# Designing a minibinder for a PepSY domain-containing protein

The target is a PepSY domain-containing protein from the Terrabacteria group.

Target sequence: MLEVKEAVRIATEYIQTLFNEKQIPELRLEEVELTPDNRFWEVTLSFVVREPTAYLSLGDAARTREYKIFRINAETGQVQSMKIRKV

Starting binder: MKTDEVIEILKKLPKDEYLVVRAKKPPYPVLNILIKKIGDLYRVLILIRDENGRIRGIARDRTEEELRKILDEFLSN

Structure prediction before any mutation:
Amino acid sequence: MLEVKEAVRIATEYIQTLFNEKQIPELRLEEVELTPDNRFWEVTLSFVVREPTAYLSLGDAARTREYKIFRINAETGQVQSMKIRKV
Amino acid sequence: MKTDEVIEILKKLPKDEYLVVRAKKPPYPVLNILIKKIGDLYRVLILIRDENGRIRGIARDRTEEELRKILDEFLSN
């Protein structure tokens, strides 16, 4: 079974590859859970995004934080899904 | 590994990495502790087996003093 450290790393690398960026703004680990059947790690990461339609922003007023849940196969390390978590 | 050693490692660890420490004192519900230094605070996720048998953890930001108390609780024999 995949260790929790590896699950966190896989989620981090997956989102970095998807956005083609090594430095995602304020990427944070929020939560980890092993599914009841022990088949998947669910890793929740958050990060800062800028709204595409934000205008006349002074400082950080146009920043929001998005939350993503990564479901990772606990045996293979394959990312099964990445879903938006509603806050 | 002792609390002081964990703190010293965290101060030298690359900023984008988590340190994972195994709980050493069964039969605690705590399995692992994931720790990353973030400025003067530490982001700490305590991985537990909860009352429903699920393995889960939620990250919290802690001061060094709070982290030391956590480590003293779960790393001592």
């Amino acid at each position: 079974m995949l260790e929790v450290k590896e699950a966190v790393r896989i989620a981090t690398e997956y989102i970095q590859t998807l956005f083609n960026e090594k430095q995602i703004p304020e990427l944070r680990l929020e939560e980890v859970e092993l599914t009841p059947d022990n088949r998947f790690w669910e890793v929740t990461l958050s990060f800062v995004v800028r709204e595409p339609t934000a205008y006349l922003s002074l400082g950080d007023a146009a920043r929001t934080r998005e939350y993503k849940i990564f479901r990772i196969n606990a045996e293979t390390g394959q990312v099964q899904s990445m879903k938006i978590r509603k806050v | 590994m002792k609390t002081d050693e964990v703190i010293e490692i965290l101060k030298k660890l690359p900023k984008d990495e988590y340190l994972v420490v195994r709980a050493k004192k069964p039969p605690y519900p705590v399995l692992n502790i994931l720790i990353k230094k973030i400025g003067d605070l530490y982001r700490v996720l305590i991985l537990i087996r909860d009352e429903n048998g699920r393995i889960r953890g939620i990250a919290r930001d802690r001061t060094e003093e709070e982290l030391r108390k956590i480590l003293d609780e779960f790393l001592s024999n």

All structures and binding effects described here come from computation, not experiment.

## I58R, A59T and D61N

Problem: In the starting binder, our first parent, I58 rests against target E31, A59 pairs backbones with target E30, and D61 has no lasting partner. What do these swaps do?

Solution: The design ranks better and becomes the parent. R58 stays against E31, T59 adds hydrogen bonding to target L29's backbone, and N61 remains free. Shifting charge toward positive may suit this acidic stretch, but no swap is tested alone.

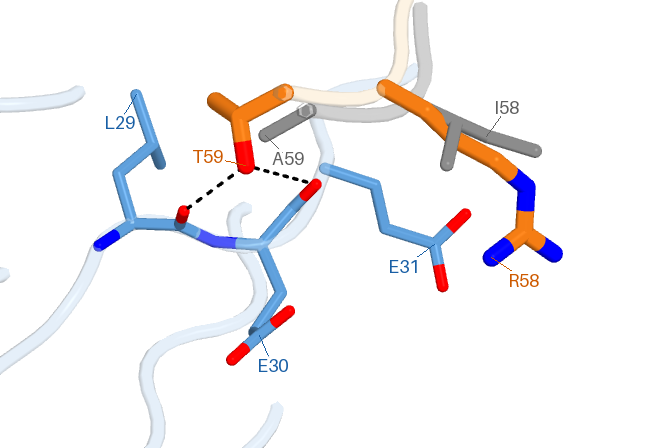
A59T and I58R beside target L29, E30 and E31, with old side chains gray, new ones orange and target residues blue. Dashes in these pictures mark polar contacts in a single prediction; only those that persist from model to model count as bonds in the text.

## Y18L, V20A, N32E and T59A

Problem: Binder Y18 contacts target K5 and L29, V20 meets K5, N32 grazes V4, and T59 bonds to the L29 and E30 backbones. How does this combination fare?

Solution: It ranks better, and all four swaps carry forward. L18 lies against target K5 and V8, perhaps fitting that helix more snugly than tyrosine. A20 and E32 keep their predecessors' contacts. A59 retains the backbone pairing with E30, so threonine's extra bond appears dispensable.

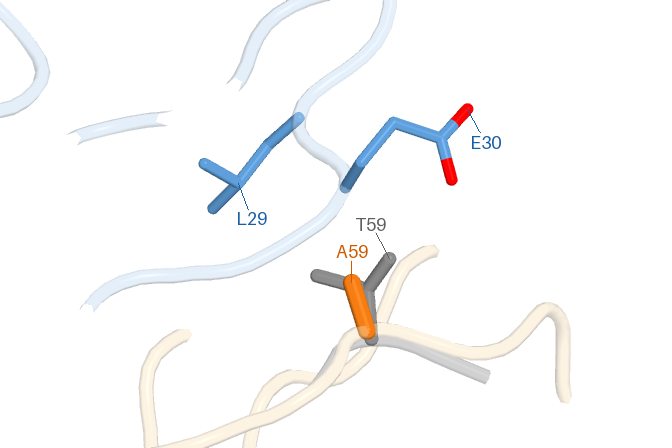
T59A beside target L29 and E30.

## A20I, G57M and A59N

Problem: Binder A20 touches target K5, while G57 and A59 pair backbones with target V32 and E30. What happens when all three grow?

Solution: The design ranks far worse, so the parent stays. The binder docks differently, with I20 near target V49 and M57 against target L18, F19 and M82. Added bulk may prevent the original strand pairing.

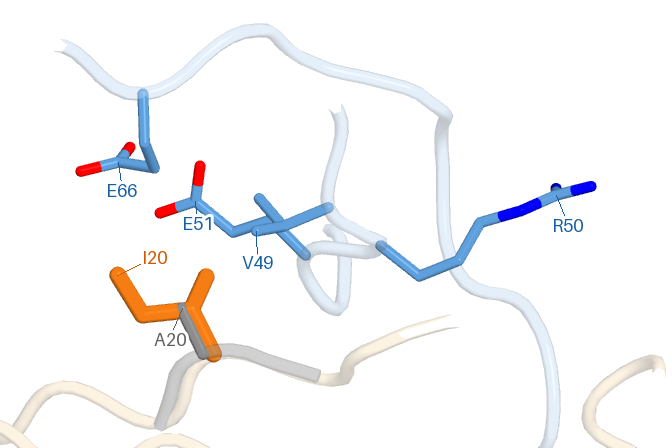
An overlay showing A20I with target V49, R50, E51 and E66.

## R56Y, R58T, L67F and L75Y

Problem: Binder R56 leans on target E33, R58 brushes E30 and E31, and helix residues L67 and L75 have no steady target contact. What follows from replacing them?

Solution: A far worse ranking follows. The pose changes, and none of the new residues holds the target steadily. Removing two arginines near glutamates may cost attraction, though the helix swaps could also matter.

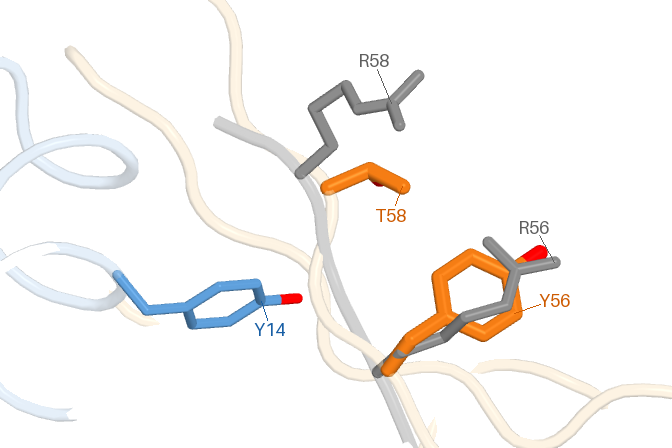
An overlay showing R56Y and R58T with target Y14.

## D16E, R22Q and R54Y

Problem: Binder D16 skims target Q23, R22 forms a salt bridge with E3, and R54 bridges to E33 while touching P36. How do these swaps compare?

Solution: They rank worse than the parent. Y54 still meets P36, but E16 and Q22 have no steady partner. Losing both salt bridges is the likely cost.

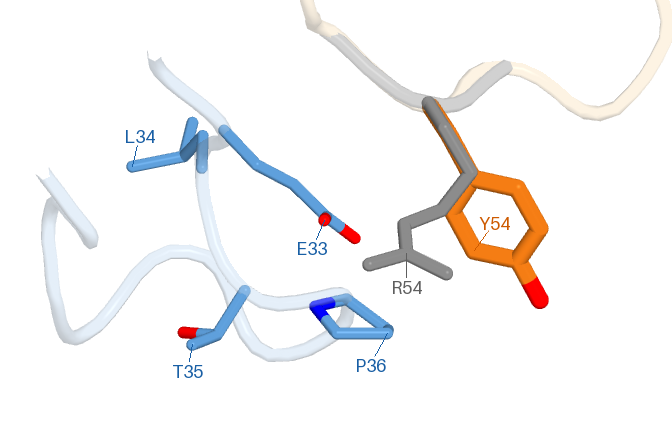
R54Y beside target E33, L34, T35 and P36.

## R43W, R54L and A59W

Problem: Binder R43 bonds to target L29's backbone and forms a salt bridge with E30, despite neighboring the positive R28. R54 bridges to E33, and A59 sits against L29 and E30. What do hydrophobic replacements do?

Solution: This design ranks far worse, with no reliable docking predicted. Two salt bridges become impossible, and tryptophan may crowd position 59.

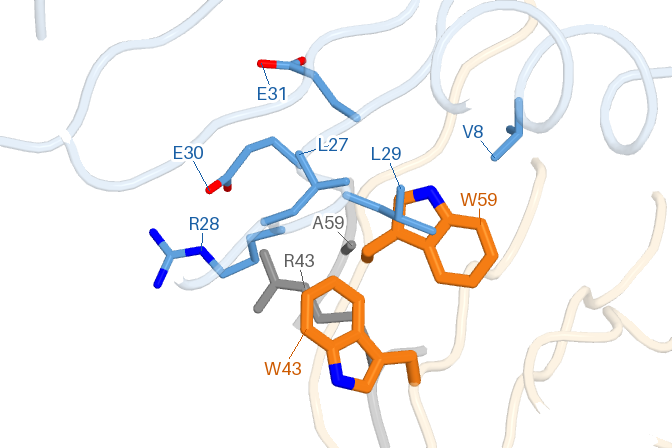
A59W and R43W near target R28, L29 and E30.

## L18Y, L34Y and R43Y

Problem: Binder L18 covers target K5 and V8, L34 covers V4 and K5, and R43 engages R28, L29 and E30. How do three tyrosines perform?

Solution: They rank far worse. Y18 makes only glancing contacts, Y34 keeps V4 and K5, and Y43 holds L29 without the E30 salt bridge. That loss and looser packing may outweigh a new bridge from binder R58 to target E31.

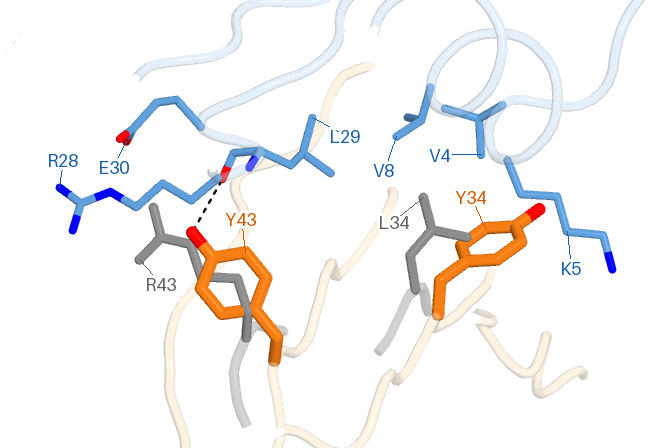
R43Y and L34Y near target V4, K5, L29 and E30.

## L18W, L45I and R54W

Problem: Binder L18 meets target K5 and V8, L45 spans L29, E31 and V32, and R54 bridges to E33. Where do these swaps leave the design?

Solution: It lands far worse in the ranking. W54 spreads across target E33 through P36, but W18 loses V8, I45 keeps only L29, and contacts with target W41 disappear. Broader contact at one spot apparently cannot offset weaker packing elsewhere.

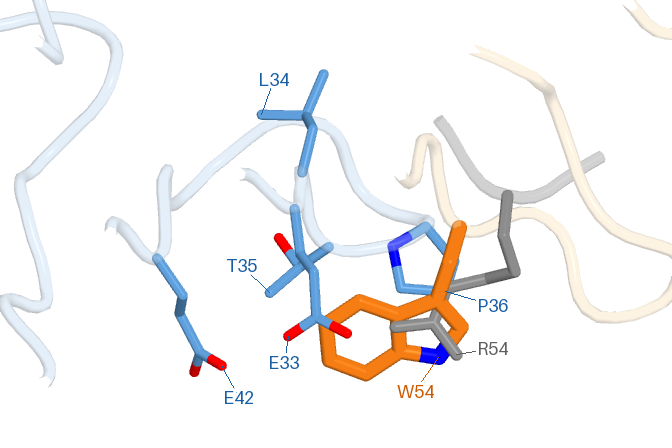
R54W beside target E33, L34, T35 and P36.

## R43I, I55V and A59Q

Problem: Binder R43 bridges to target E30, and A59 pairs with its backbone. I55 pairs backbones with target L34 and nestles against W41. What is the effect of changing them?

Solution: The result ranks far worse, and its placement is uncertain. Isoleucine cannot supply R43's charge, and the shorter valine may reach W41 less well.

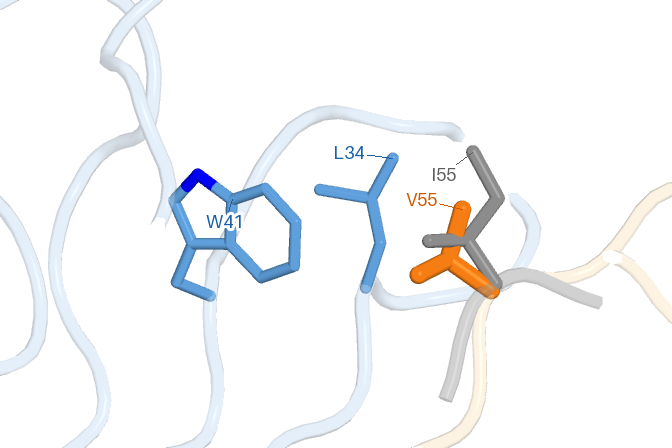
An overlay showing I55V with target L34 and W41.

## L18N, R22Y and G57V

Problem: Binder L18 lies on target K5 and V8, R22 bridges to E3, and G57 pairs with V32. How does this trio do?

Solution: Far worse is how it ranks, with no dependable complex emerging. Valine may obstruct strand pairing, while the other swaps give up hydrophobic surface and a positive charge.

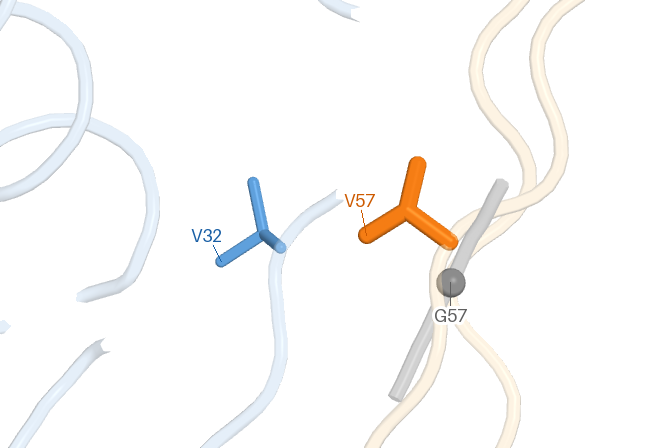
G57V beside target V32.

## L18I, R54Q and R58S

Problem: Binder L18 contacts target K5 and V8, R54 bridges to E33, and R58 lightly meets E30 and E31. What comes of one isomer and two neutral polar residues?

Solution: The design ranks far worse and finds no convincing pose. Losing two positive charges beside the acidic strand may be responsible, as may isoleucine's different branching.

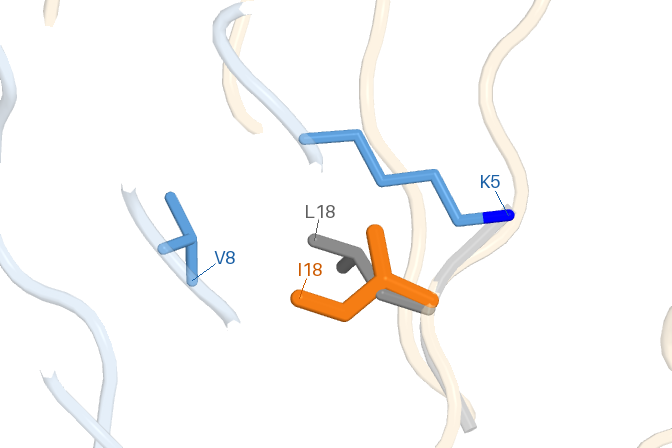
An overlay showing L18I with target K5 and V8.

## L34D, R54M and A59H

Problem: Binder L34 rests on target V4 and K5, R54 on E33 and P36, and A59 on L29 and E30. How are these swaps received?

Solution: They rank far worse, leaving the binding mode unresolved. Aspartate probably suits the nonpolar V4 poorly, and methionine cannot form a salt bridge.

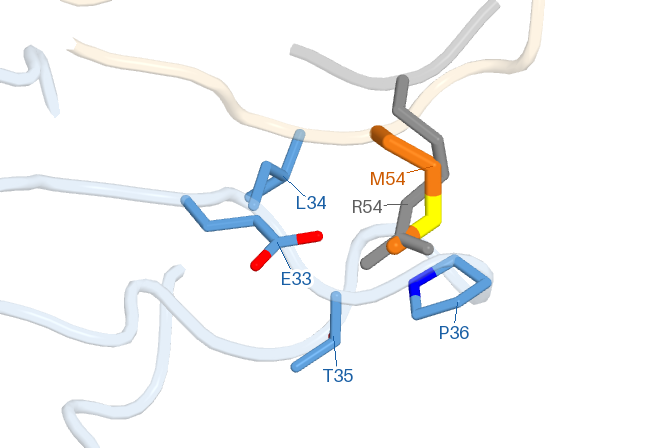
An overlay showing R54M with target E33, L34, T35 and P36.

## R43W, L45I, L47T and A59F

Problem: On one binder strand, R43 engages target E30, L45 contacts L29, E31 and V32, and L47 reaches V4 and W41. A59 adjoins L29. What does remodeling this surface do?

Solution: The ranking is far worse, with no trustworthy structure to inspect. The swaps plausibly disturb both charge pairing and hydrophobic fit.

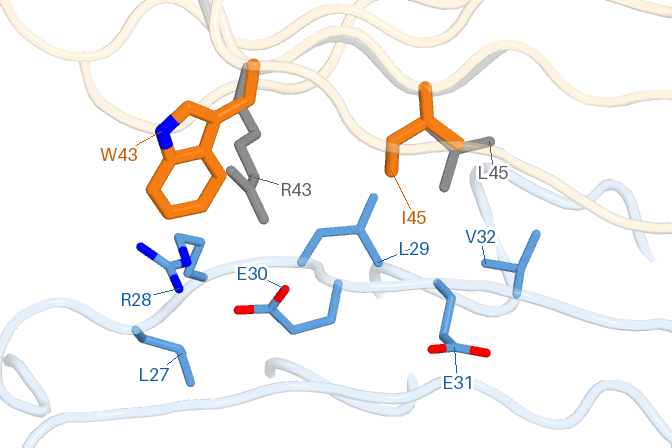
An overlay showing R43W and L45I with target L27 through V32.

## L47F, R54P and G57V

Problem: Binder L47 touches target V4 and W41, R54 bridges to E33, and G57 pairs with V32. What happens with these replacements?

Solution: The binder ranks far worse and relocates. F47 meets target K68, M82 and I84, V57 meets target L18 and M82, and P54 grazes S81. Proline and valine may disrupt the pairing strand.

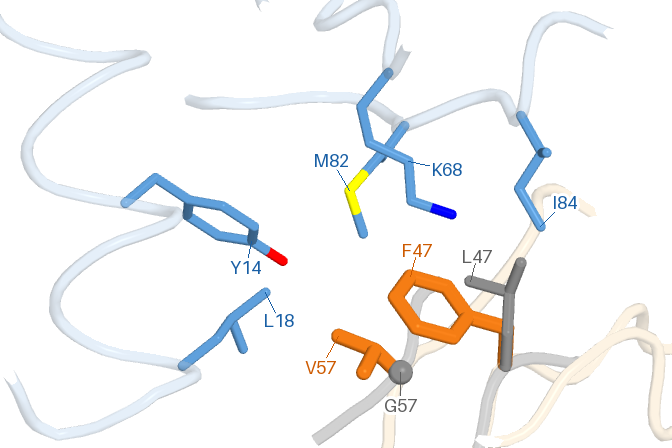
An overlay showing L47F and G57V with target L18, K68, M82 and I84.

## L18M, K36Q, L45E and A59K

Problem: Binder L18 sits on target K5 and V8, K36 skims L27, L45 covers L29, E31 and V32, and A59 pairs with E30. How does this set compare?

Solution: It ranks far worse, without a credible docking. A likely difficulty is E45, which would put negative charge against hydrophobic residues and near target E31.

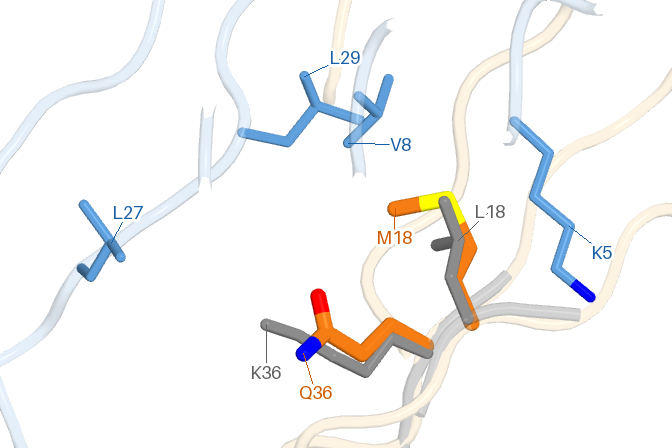
An overlay showing L18M and K36Q with target K5, V8, L27 and L29.

## R22Y, L34S and A59M

Problem: Binder R22 bridges to target E3, L34 contacts V4 and K5, and A59 meets L29 and E30. What do these swaps bring?

Solution: They bring a far worse ranking and an uncertain pose. Tyrosine forfeits the bridge, serine may leave V4 uncovered, and methionine may be too long.

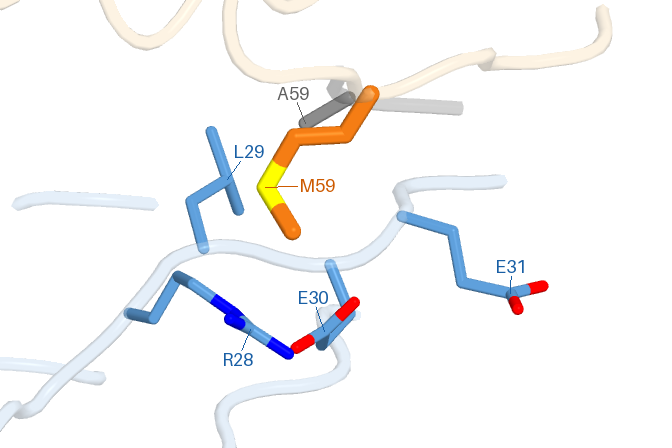
An overlay showing A59M with target R28, L29, E30 and E31.

## L45K, I55N and G57W

Problem: Binder L45 and G57 both meet target V32, while I55 lies against target L34 and W41. What results from these changes?

Solution: The design ranks far worse and cannot be placed reliably. Polar side chains replace two hydrophobic contacts, and tryptophan probably crowds the paired strands.

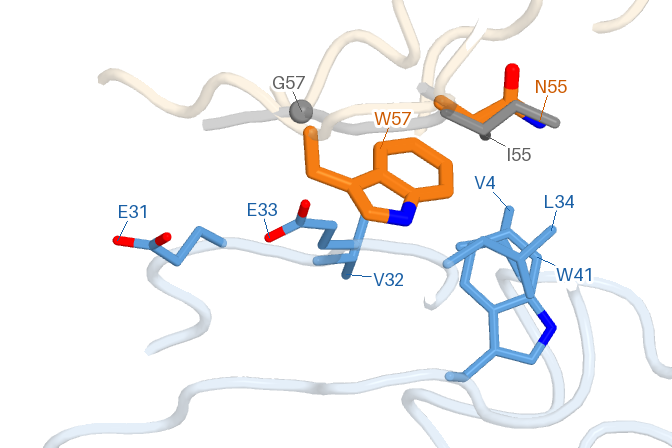
An overlay showing G57W and I55N with target V32, L34 and W41.

## E32K, L34M, K36M and L47Y

Problem: Binder E32 and K36 graze target V4 and L27, respectively. L34 contacts V4 and K5, and L47 contacts V4 and W41. How does this combination fare?

Solution: It ranks far worse, with no clear arrangement predicted. Tyrosine might be too large between V4 and W41, but the contacts do not settle the cause.

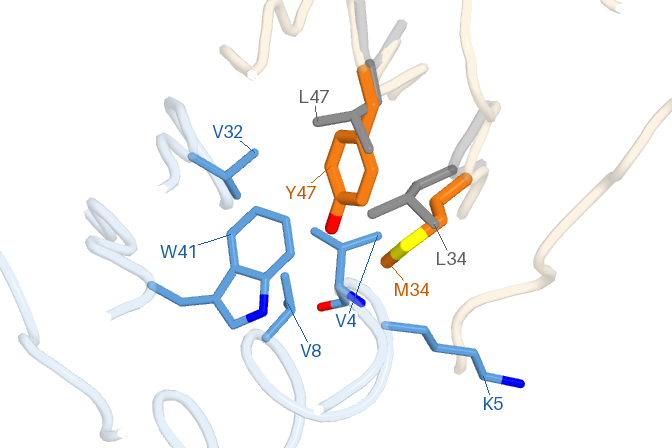
An overlay showing L34M and L47Y with target V4, K5 and W41.

## What this target wants

The best design comes from the second round of swaps and differs from the start by Y18L, V20A, N32E, I58R and D61N. It ranks far better than the starting binder, with a confidently predicted interface.

Final sequence: MKTDEVIEILKKLPKDELLAVRAKKPPYPVLEILIKKIGDLYRVLILIRDENGRIRGRARNRTEEELRKILDEFLSN

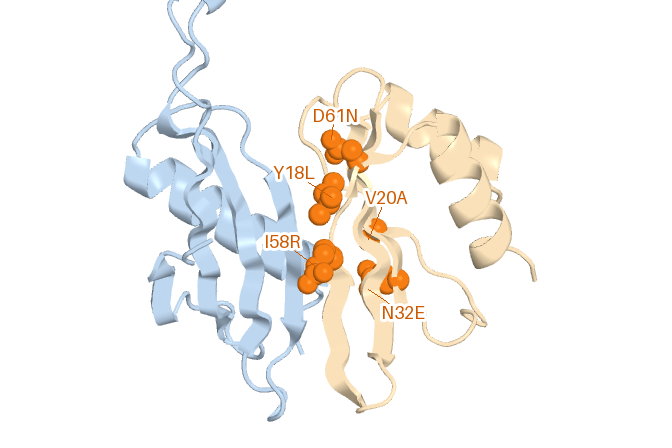
The final complex, with the target pale blue, the binder pale orange and side chains that differ from the start as orange spheres.

The predictions favor a binder whose I55, G57 and A59 pair backbones with target L34, V32 and E30. Glycine at 57 and a small residue at 59, alanine or threonine, appear to leave room for this pairing.

They also favor aliphatic packing: binder L18, A20 and L34 against the target helix bearing V4, K5 and V8, L45 against target L29 and V32, and L47 and I55 against target W41. Around these, binder arginines 22, 43 and 54 form salt bridges with target E3, E30 and E33, while R56 and R58 lie beside the acidic strand.

The predictions disfavor bulk at 57 and 59, polar or aromatic replacements for the packing leucines, and loss of the arginines. Because swaps always came in groups, these preferences are inferences from combinations.